User: The target is a DUF3846 domain-containing protein from Bacillota.

Target sequence: MLVIRKDPGQPPELVVMENTLEALQQAVGGYIETVSFCEDALVICNEEGLLMGLPYNCDFLGISFVGPILIVGVDGDEMCSLDDGNAALLLHMLGRAAP

Starting minibinder, the first template: DSLDELLSGLSPSERRLLVSMARALVRKAERLADDPEGRRLWRRLRAIVEDGGTAADYERARRAIRRYYGARGDERSRQFLSFARQIRDILEPN

Predicted complex (target, then binder):
């Protein structure tokens, strides 16, 4: 599954990962929370990131995220690979927002 | 549709993505607006993003927001100008 990974202090990058709960939880370092912002994509972050004291990562669409995050594609009720065009747009926008 | 003109050359999926991102920002700016005039300006921009309008309507709404908060010059206005800048960057990708 092609996704965007954005870690604190790091540029965003495209990565391929397994579409499993275990892989998602390992990527964010705990239980996952989903933040829907588009019919075709969502953000995955750590559900308890603030309670765990995870470091500030980035602002995205007016939301401040802490800890590692993923942006994944959505098809109906299922997570999937980002479309290539969408992935390129998201990388560009997250790269511009990161100092 | 004015958004179709701004986003010409993009796929339907890419357009949905960018419009959804702009919608999220304009809705947040309207919710955070601290006065009736600011809220009215953001509501007008939101209507264009959600319901459509001409490119001229979009430009007028964007410029009105920029002018209003630019003249205020306070800390809150910097946040609203940042929202406006992000929305422009999303809807005018070139």
């Amino acid at each position: 599954m092609l996704v965007i990974r954005k870690d604190p202090g790091q540029p965003p990058e495209l990565v391929v990962m397994e579409n499993t709960l275990e892989a998602l939880q390992q990527a964010v370092g705990g239980y996952i929370e989903t933040v829907s912002f588009c019919e075709d994509a969502l953000v995955i972050c750590n559900e308890e990131g603030l309670l765990m004291g995870l470091p500030y990562n980035c602002d995205f669409l007016g939301i401040s995220f802490v800890g590692p995050i993923l942006i994944v594609g959505v098809d109906g009720d299922e997570m999937c690979s980002l479309d290539d065009g969408n992935a390129a747009l998201l990388l560009h926008m997250l790269g511009r927002a990161a100092p | 549709d004015s958004l179709d003109e701004l986003l010409s050359g993009l796929s339907p999926s890419e357009r949905r993505l960018l419009v959804s991102m702009a919608r999220a920002l304009v809705r947040k700016a309207e919710r955070l607006a601290d006065d009736p005039e600011g809220r009215r300006l953001w509501r007008r921009l939101r209507a264009i993003v959600e319901d459509g309008g001409t490119a001229a309507d979009y430009e007028r709404a964007r410029r009105a927001i920029r002018r209003y908060y630019g003249a205020r010059g306070d800390e809150r206005s910097r946040q609203f100008l940042s929202f406006a800048r992000q929305i422009r960057d999303i809807l005018e990708p070139n």

Expert: All the structures and binding outcomes here are computed predictions, not measurements.

User: Would tyrosine in place of the binder's Leu17 give me a better binder?

Expert: No, it is predicted to be far worse. Leu17, on the binder's first helix, nestles among the target's Cys38, Asn86, Leu89 and Leu90. With tyrosine there, the binder cannot be reliably placed on the target. The long ring and its polar hydroxyl probably fit poorly in this largely hydrophobic pocket.

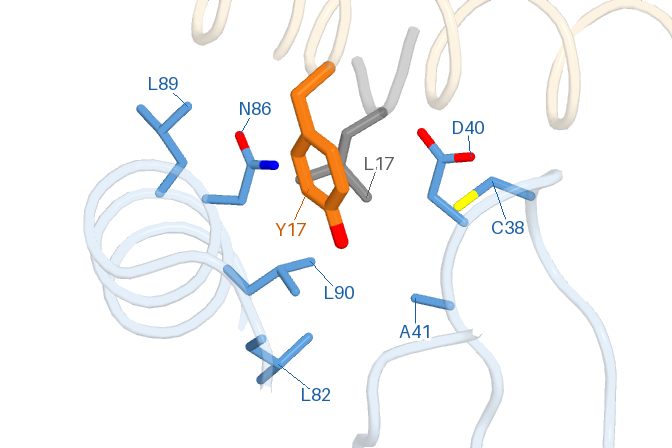
Tyrosine (orange) in place of the binder's Leu17 (gray), with target residues including Cys38, Asn86, Leu89 and Leu90 in blue. These views use one predicted model apiece and draw its polar contacts as dashes; only those that persist from model to model count as bonds in the text.

User: How does predicted affinity change with asparagine in place of Glu14?

Expert: It falls. Glu14, also on the first helix, lies against the target's Gly85 and Leu89, and its backbone hydrogen-bonds to the target's Asn86. Asparagine keeps only the Gly85 contact, perhaps because it is too short to reach Leu89.

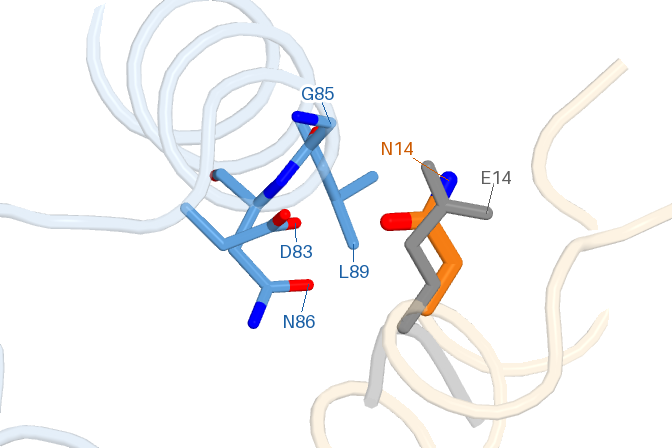
Asparagine in place of Glu14, near the target's Gly85, Asn86 and Leu89.

User: Is it neutral to combine histidine in place of Glu14 with tyrosine in place of Leu17?

Expert: No, it is highly detrimental to predicted binding. The original residues both touch the target's Asn86 and Leu89, but this mutant has no dependable bound structure. Tyrosine causes a large loss by itself, so this says little about histidine.

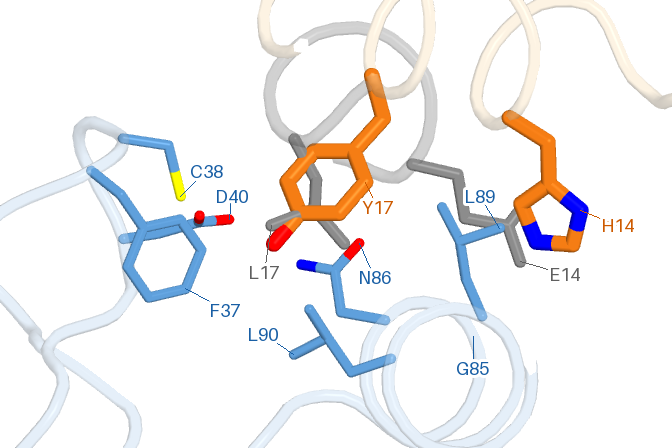
Histidine in place of Glu14 and tyrosine in place of Leu17, with the target's Cys38, Gly85, Asn86 and Leu89.

User: What is the net effect of giving the template arginine in place of Ser13?

Expert: A net gain in predicted binding, and this mutant becomes the template. Ser13, early in the first helix, hydrogen-bonds to the target's Asn86. Arginine rests against the target's Asp83 and Asn86 and forms a salt bridge with its Asp40. A long, positive side chain seems to suit this acidic patch well enough to outweigh the loss of the backbone hydrogen bond from the binder's Glu14.

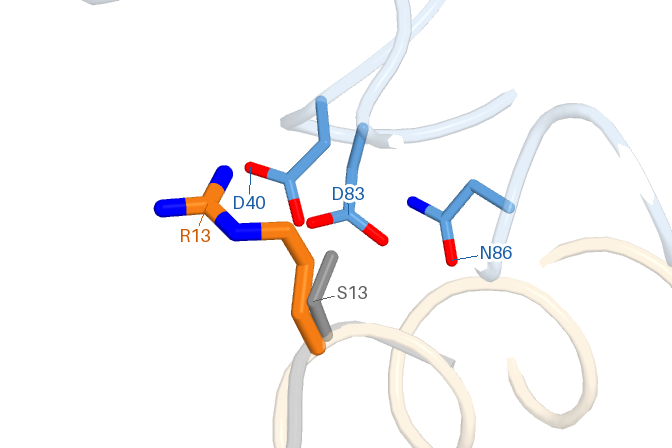
Arginine in place of Ser13, with the target's Asp40, Asp83 and Asn86.

User: Would lysine in place of Ile90 improve on what I have now?

Expert: No, the prediction is a much worse binder. Ile90, on the binder's fourth helix, only grazes the target's Leu61 and Met93, yet lysine leaves the binding arrangement uncertain. Such light contact hardly explains the size of the loss. A charge may be unwelcome beside these nonpolar residues, or may disturb the binder's own packing.

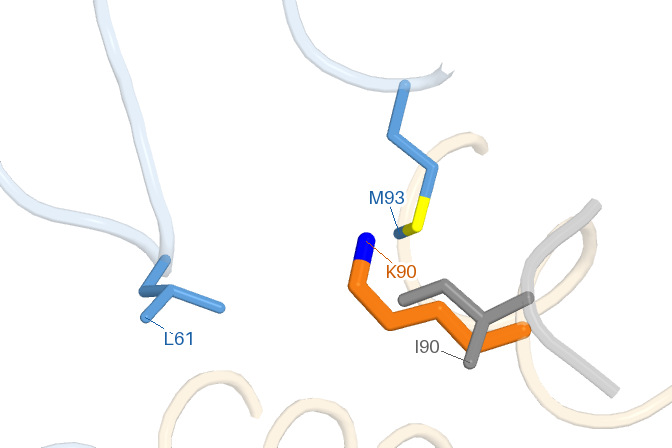
Lysine in place of the binder's Ile90, near the target's Leu61 and Met93.

User: Describe the change in predicted affinity with tyrosine in place of Arg16.

Expert: It falls sharply. In the template, this first-helix arginine forms salt bridges with Glu39 and Asp40 in a target loop. Tyrosine touches the target's Cys38 and Glu39 and hydrogen-bonds to the latter, but a neutral ring apparently cannot replace a positive charge here.

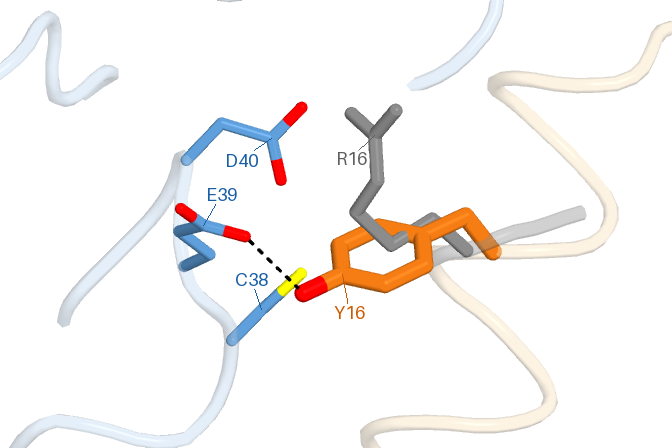
Tyrosine in place of Arg16, with the target's Cys38, Glu39 and Asp40.

User: Is methionine in place of Leu17 neutral as far as binding goes?

Expert: Yes, it is predicted to be about neutral, and the template keeps leucine. Methionine retains the contacts with the target's Cys38, Asn86, Leu89 and Leu90 and adds Phe37, so a flexible hydrophobic chain appears to fit. Elsewhere, the binder's Ser20 and Gln86 gain hydrogen bonds to the target's backbone, while its Arg16 loses the salt bridge to the target's Asp40. These changes may cancel.

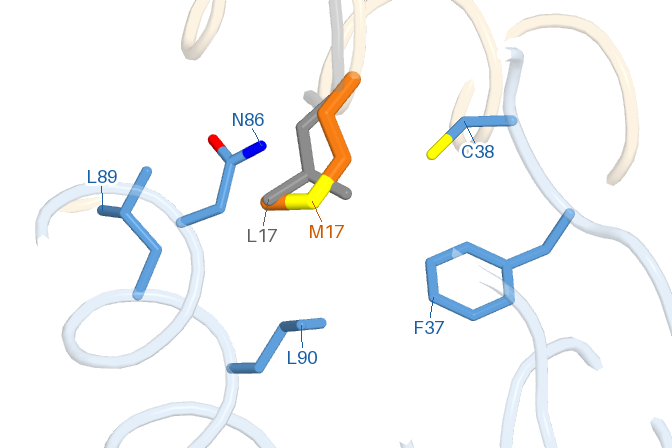
Methionine in place of Leu17, among the target's Phe37, Cys38, Asn86, Leu89 and Leu90.

User: What is the net effect of valine in place of Ser20 together with tyrosine in place of Phe83?

Expert: A large net loss in predicted binding. Ser20 on the first helix sits against the target's Cys38, and Phe83 on the fourth just brushes the target's Gly62. The mutant gives no trustworthy complex to compare. Branched valine may crowd a spot that suits small serine, but this pair alone cannot show which swap is responsible.

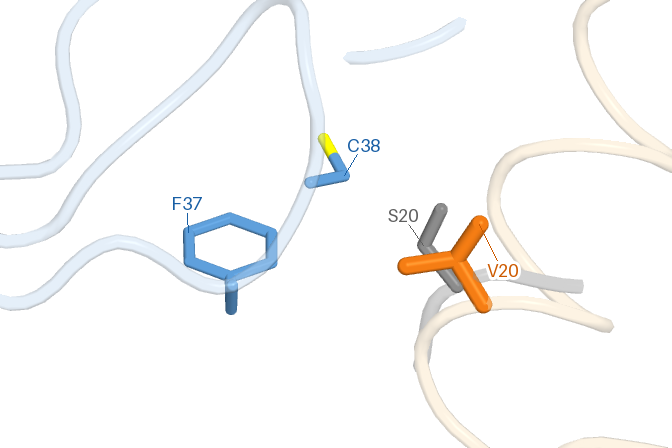
Valine in place of Ser20, beside the target's Phe37 and Cys38.

User: Would ordering histidine in place of Arg13 get me a better binder?

Expert: No, expect a far worse one. Arginine pairs with the target's Asp40 and leans on its Asp83 and Asn86, whereas the histidine mutant finds no convincing position on the target. Histidine is shorter and mostly uncharged at neutral pH, so it probably cannot keep the salt bridge. Serine allows a bound structure without that bridge, however, so the ring itself may also fit badly.

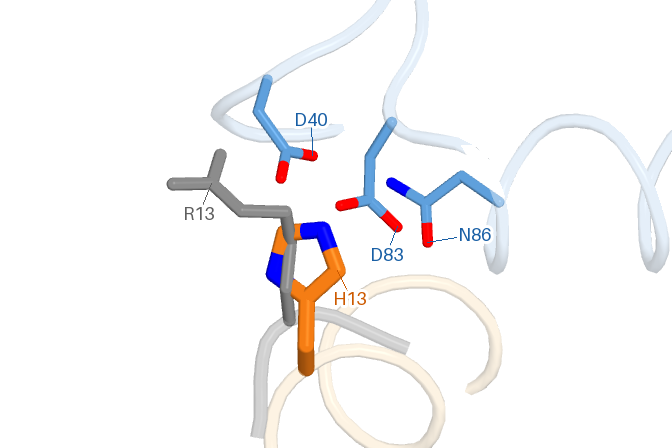
Histidine in place of Arg13, with the target's Asp40, Asp83 and Asn86.

User: What happens to predicted affinity with phenylalanine in place of Leu18 and leucine in place of Ile90?

Expert: It drops steeply. The binder's Leu18, on the first helix, contacts the target's Leu89 and Met93, while its Ile90 lightly touches the target's Leu61 and Met93. No reliable bound structure emerges for the mutant. Both swaps stay hydrophobic, which suggests a problem of size or shape, though neither can be singled out.

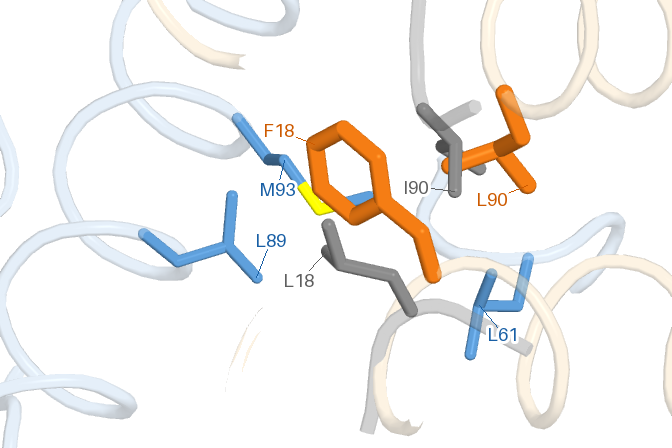
Phenylalanine in place of Leu18 and leucine in place of Ile90, near the target's Leu61, Leu89 and Met93.

User: Is isoleucine in place of Pro93 a neutral swap?

Expert: No, it benefits predicted binding and joins Arg13 in the template. Pro93, in the loop at the binder's end, has no consistent contact with the target. Isoleucine just reaches Leu89 and His92 on a target helix. It may extend the hydrophobic edge of the interface, although such faint contacts do not fully explain the gain.

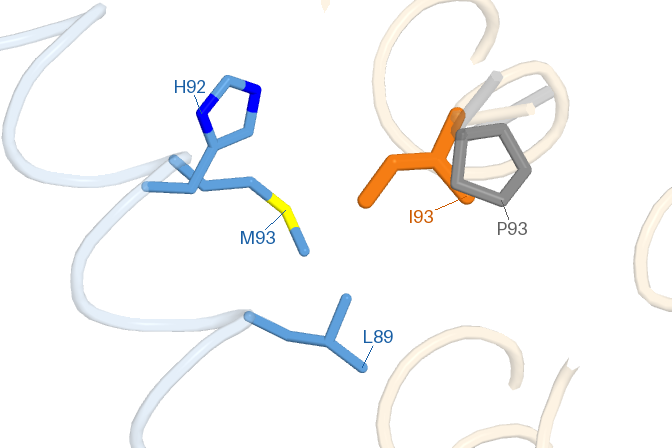
Isoleucine in place of the binder's Pro93, with the target's Leu89, His92 and Met93.

User: What is the net effect when the template takes phenylalanine in place of Ala24 and isoleucine in place of Leu25?

Expert: A net gain in modelled binding, and both first-helix swaps enter the template. Ala24 makes no lasting contact, whereas phenylalanine reaches a hydrophobic patch formed by the target's Val35, Phe37, Leu61 and Ile63. Isoleucine touches the target's Leu61 just as leucine does. On the binder's fourth helix, Phe83 now settles against the target's Gly62, and Gln86 hydrogen-bonds to the target's backbone at Leu61 and Gly62. Covering the patch is a plausible source of the gain, but the two swaps' effects cannot be separated.

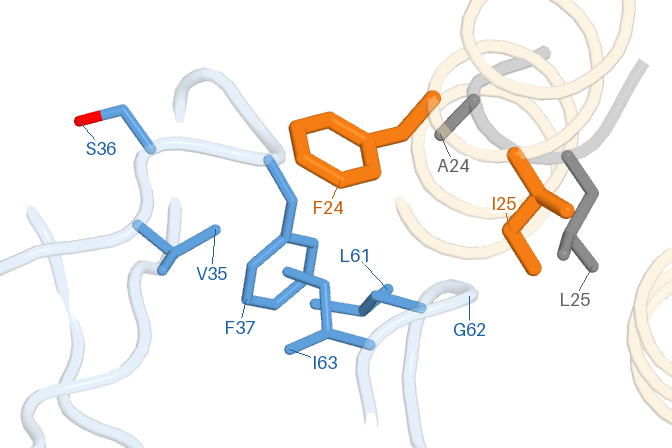
Phenylalanine in place of Ala24 and isoleucine in place of Leu25, with the target's Val35, Phe37, Leu61 and Ile63.

User: Would tyrosine in place of Phe83, by itself, give me a better binder?

Expert: No, it is predicted to be roughly equivalent, so phenylalanine stays. Either ring rests on the target's Gly62, though the binder's Ile93 loses contact with the target's Leu89. This tolerance points toward valine at position 20 as the trouble in the earlier pair, with the caveat that the template has since changed.

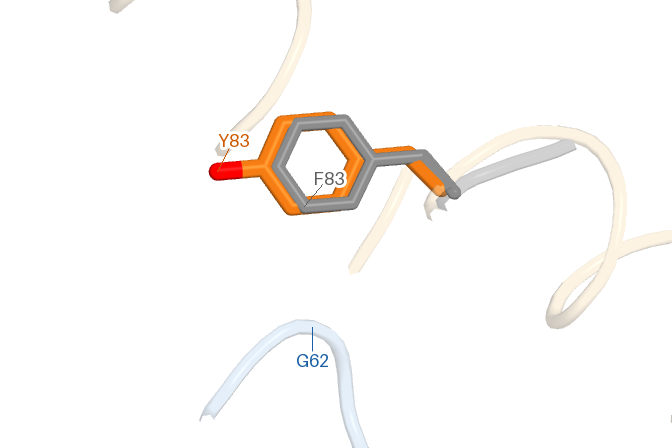
Tyrosine in place of the binder's Phe83, beside the target's Gly62.

User: Describe the change in predicted affinity with arginine in place of Ala71.

Expert: It holds about steady, and the template is unchanged. Neither residue at this position on the binder's third helix makes regular contact with the target. The salt bridge from the binder's Arg16 to the target's Asp40 disappears, at no evident cost.

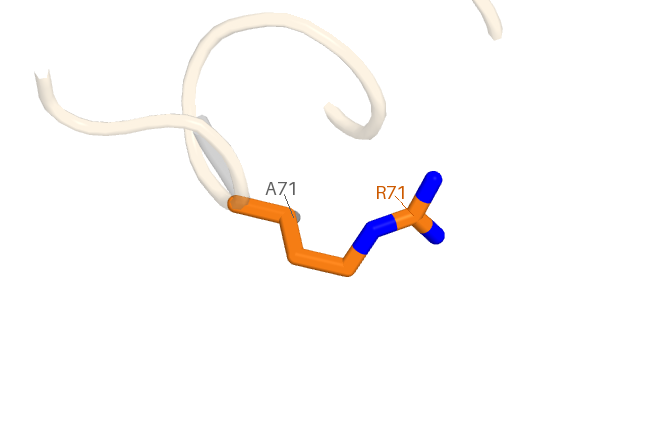
Arginine in place of Ala71, with no target residue near enough to be drawn.

User: Is histidine in place of Glu14, along with methionine in place of Ile25, neutral?

Expert: No, it is detrimental to predicted binding. Histidine keeps glutamate's contacts with the target's Gly85 and Leu89, adds Asn86 and hydrogen-bonds to Asp83. Methionine still touches the target's Leu61. However, the binder's Lys28 and Gln86 lose their hydrogen bonds to the backbone of the target's Leu61–Gly62 loop. That may outweigh the new contacts, whichever swap causes it.

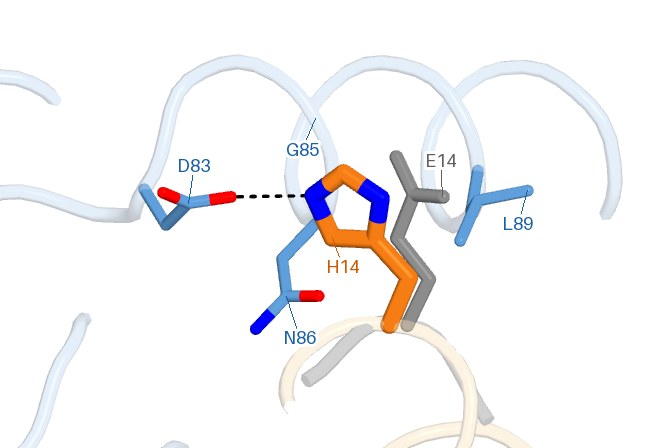
Histidine in place of Glu14, with the target's Asp83, Gly85, Asn86 and Leu89.

User: What is the net effect of returning to serine in place of Arg13 and leucine in place of Ile25?

Expert: A net loss in predicted binding. In this template Arg13 forms salt bridges with the target's Asp40 and Asp83, while serine offers only a hydrogen bond to its Asn86. Leucine keeps the contact with the target's Leu61. Elsewhere in the binder, Glu14 regains its backbone hydrogen bond and Arg16 lies against the target's Asp40, but Gln86 loses a hydrogen bond and Ile90 parts from the target's Met93. The missing salt bridges are a likely cause, given the earlier gain from arginine alone, though leucine may contribute.

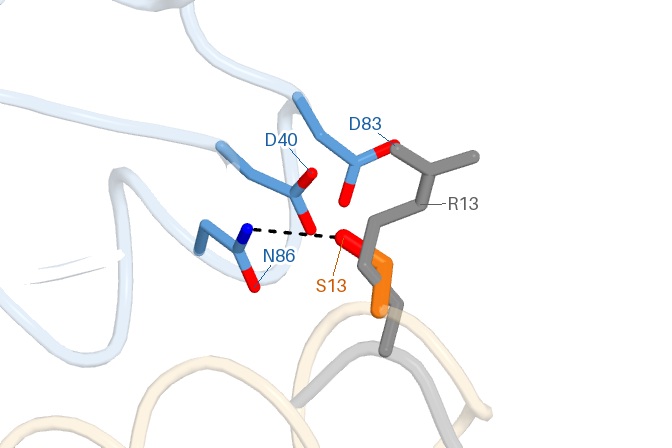
Serine in place of Arg13, with the target's Asp40, Asp83 and Asn86.

User: Would I get a better binder with phenylalanine in place of Glu14 and tyrosine in place of Leu17?

Expert: No, a far worse one is predicted. Phenylalanine touches the target's Gly85 and Leu89 as glutamate does. Tyrosine gives up leucine's contacts with the target's Phe37, Leu89 and Leu90, lying instead against Cys38, Asp40, Ala41 and Asn86 and hydrogen-bonding to Asp40 and Asn86. The binder's Met21, Gln86 and Ile93 also lose contacts. The new polar bonds seem a poor trade for hydrophobic packing, in line with the other Tyr17 mutants, although phenylalanine's share is unknown.

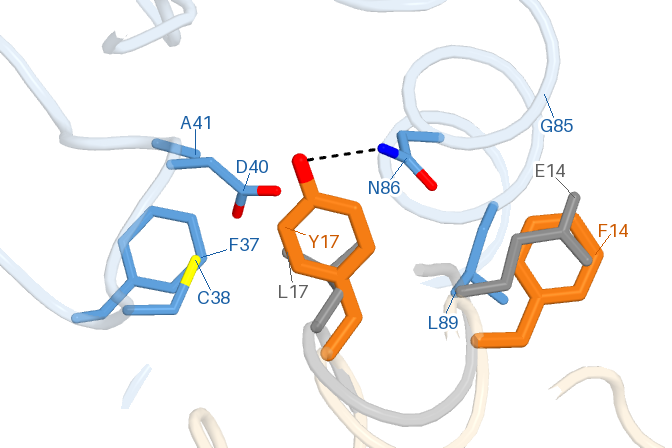
Phenylalanine in place of Glu14 and tyrosine in place of Leu17, with the target's Cys38, Asp40, Gly85, Asn86 and Leu89.

User: How does predicted affinity respond to valine in place of Leu17?

Expert: It stays about level, and the template keeps leucine. Of leucine's contacts with the target's Phe37, Cys38, Asn86, Leu89 and Leu90, valine retains only Leu89, and the binder's Glu14 and Ile93 lose some packing too. The contacts do not explain why this costs so little. The pocket seems to tolerate being underfilled much better than it tolerates tyrosine.

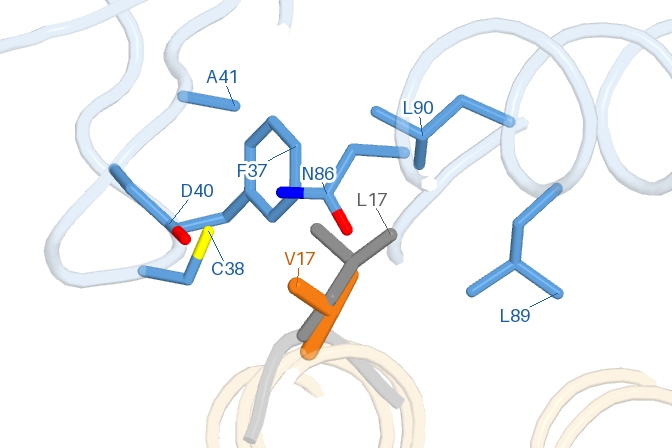
Valine in place of Leu17, among the target's Phe37, Cys38, Asn86, Leu89 and Leu90.

User: Which design is best overall?

Expert: It is the current template: DSLDELLSGLSPRERRLLVSMARFIVRKAERLADDPEGRRLWRRLRAIVEDGGTAADYERARRAIRRYYGARGDERSRQFLSFARQIRDILEIN

It carries arginine in place of Ser13, phenylalanine in place of Ala24, and isoleucine in place of both Leu25 and Pro93. Its predicted binding is far better than the starting design's, and its interface is modelled with confidence.

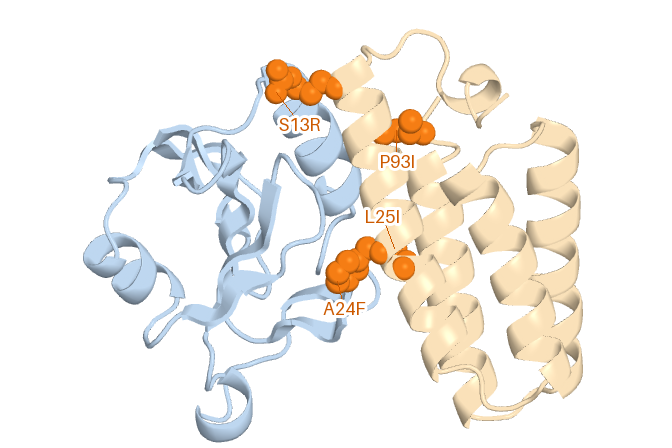
The whole final complex, with the target in pale blue, the binder in pale orange and the side chains that differ from the start as orange spheres.

User: What does this target want from a binder?

Expert: The predictions favor a first helix with positive charge at its start and a hydrophobic face beyond it. Long, positive side chains suit binder positions 13 and 16, facing the target's Glu39, Asp40 and Asp83. Position 17 favors a nonaromatic hydrophobic residue, with leucine, methionine and valine faring similarly. The binder's Leu18 and Met21 continue that face, together covering the target's Phe37, Phe60, Leu61, Leu89, Leu90 and Met93, although Met21 is never varied. An aromatic ring at 24, paired with isoleucine at 25, is favored over the target's Val35, Phe37, Leu61 and Ile63.

Around this core, the best model has hydrogen bonds from the binder's Lys28 and Gln86 to the backbone of the target's Leu61–Gly62 loop, an aromatic ring at 83 against that loop, and a salt bridge from the binder's Asp89 to the target's Arg96. Isoleucines at binder positions 90 and 93 supply a hydrophobic edge beside the target's Met93.

The predictions disfavor histidine or a return to serine at binder position 13, asparagine at 14, tyrosine at 16 or 17, and lysine at 90. Phenylalanine at 18 and valine at 20 also look risky, as does losing the hydrogen bonds to the target's loop, though that evidence comes only from paired swaps.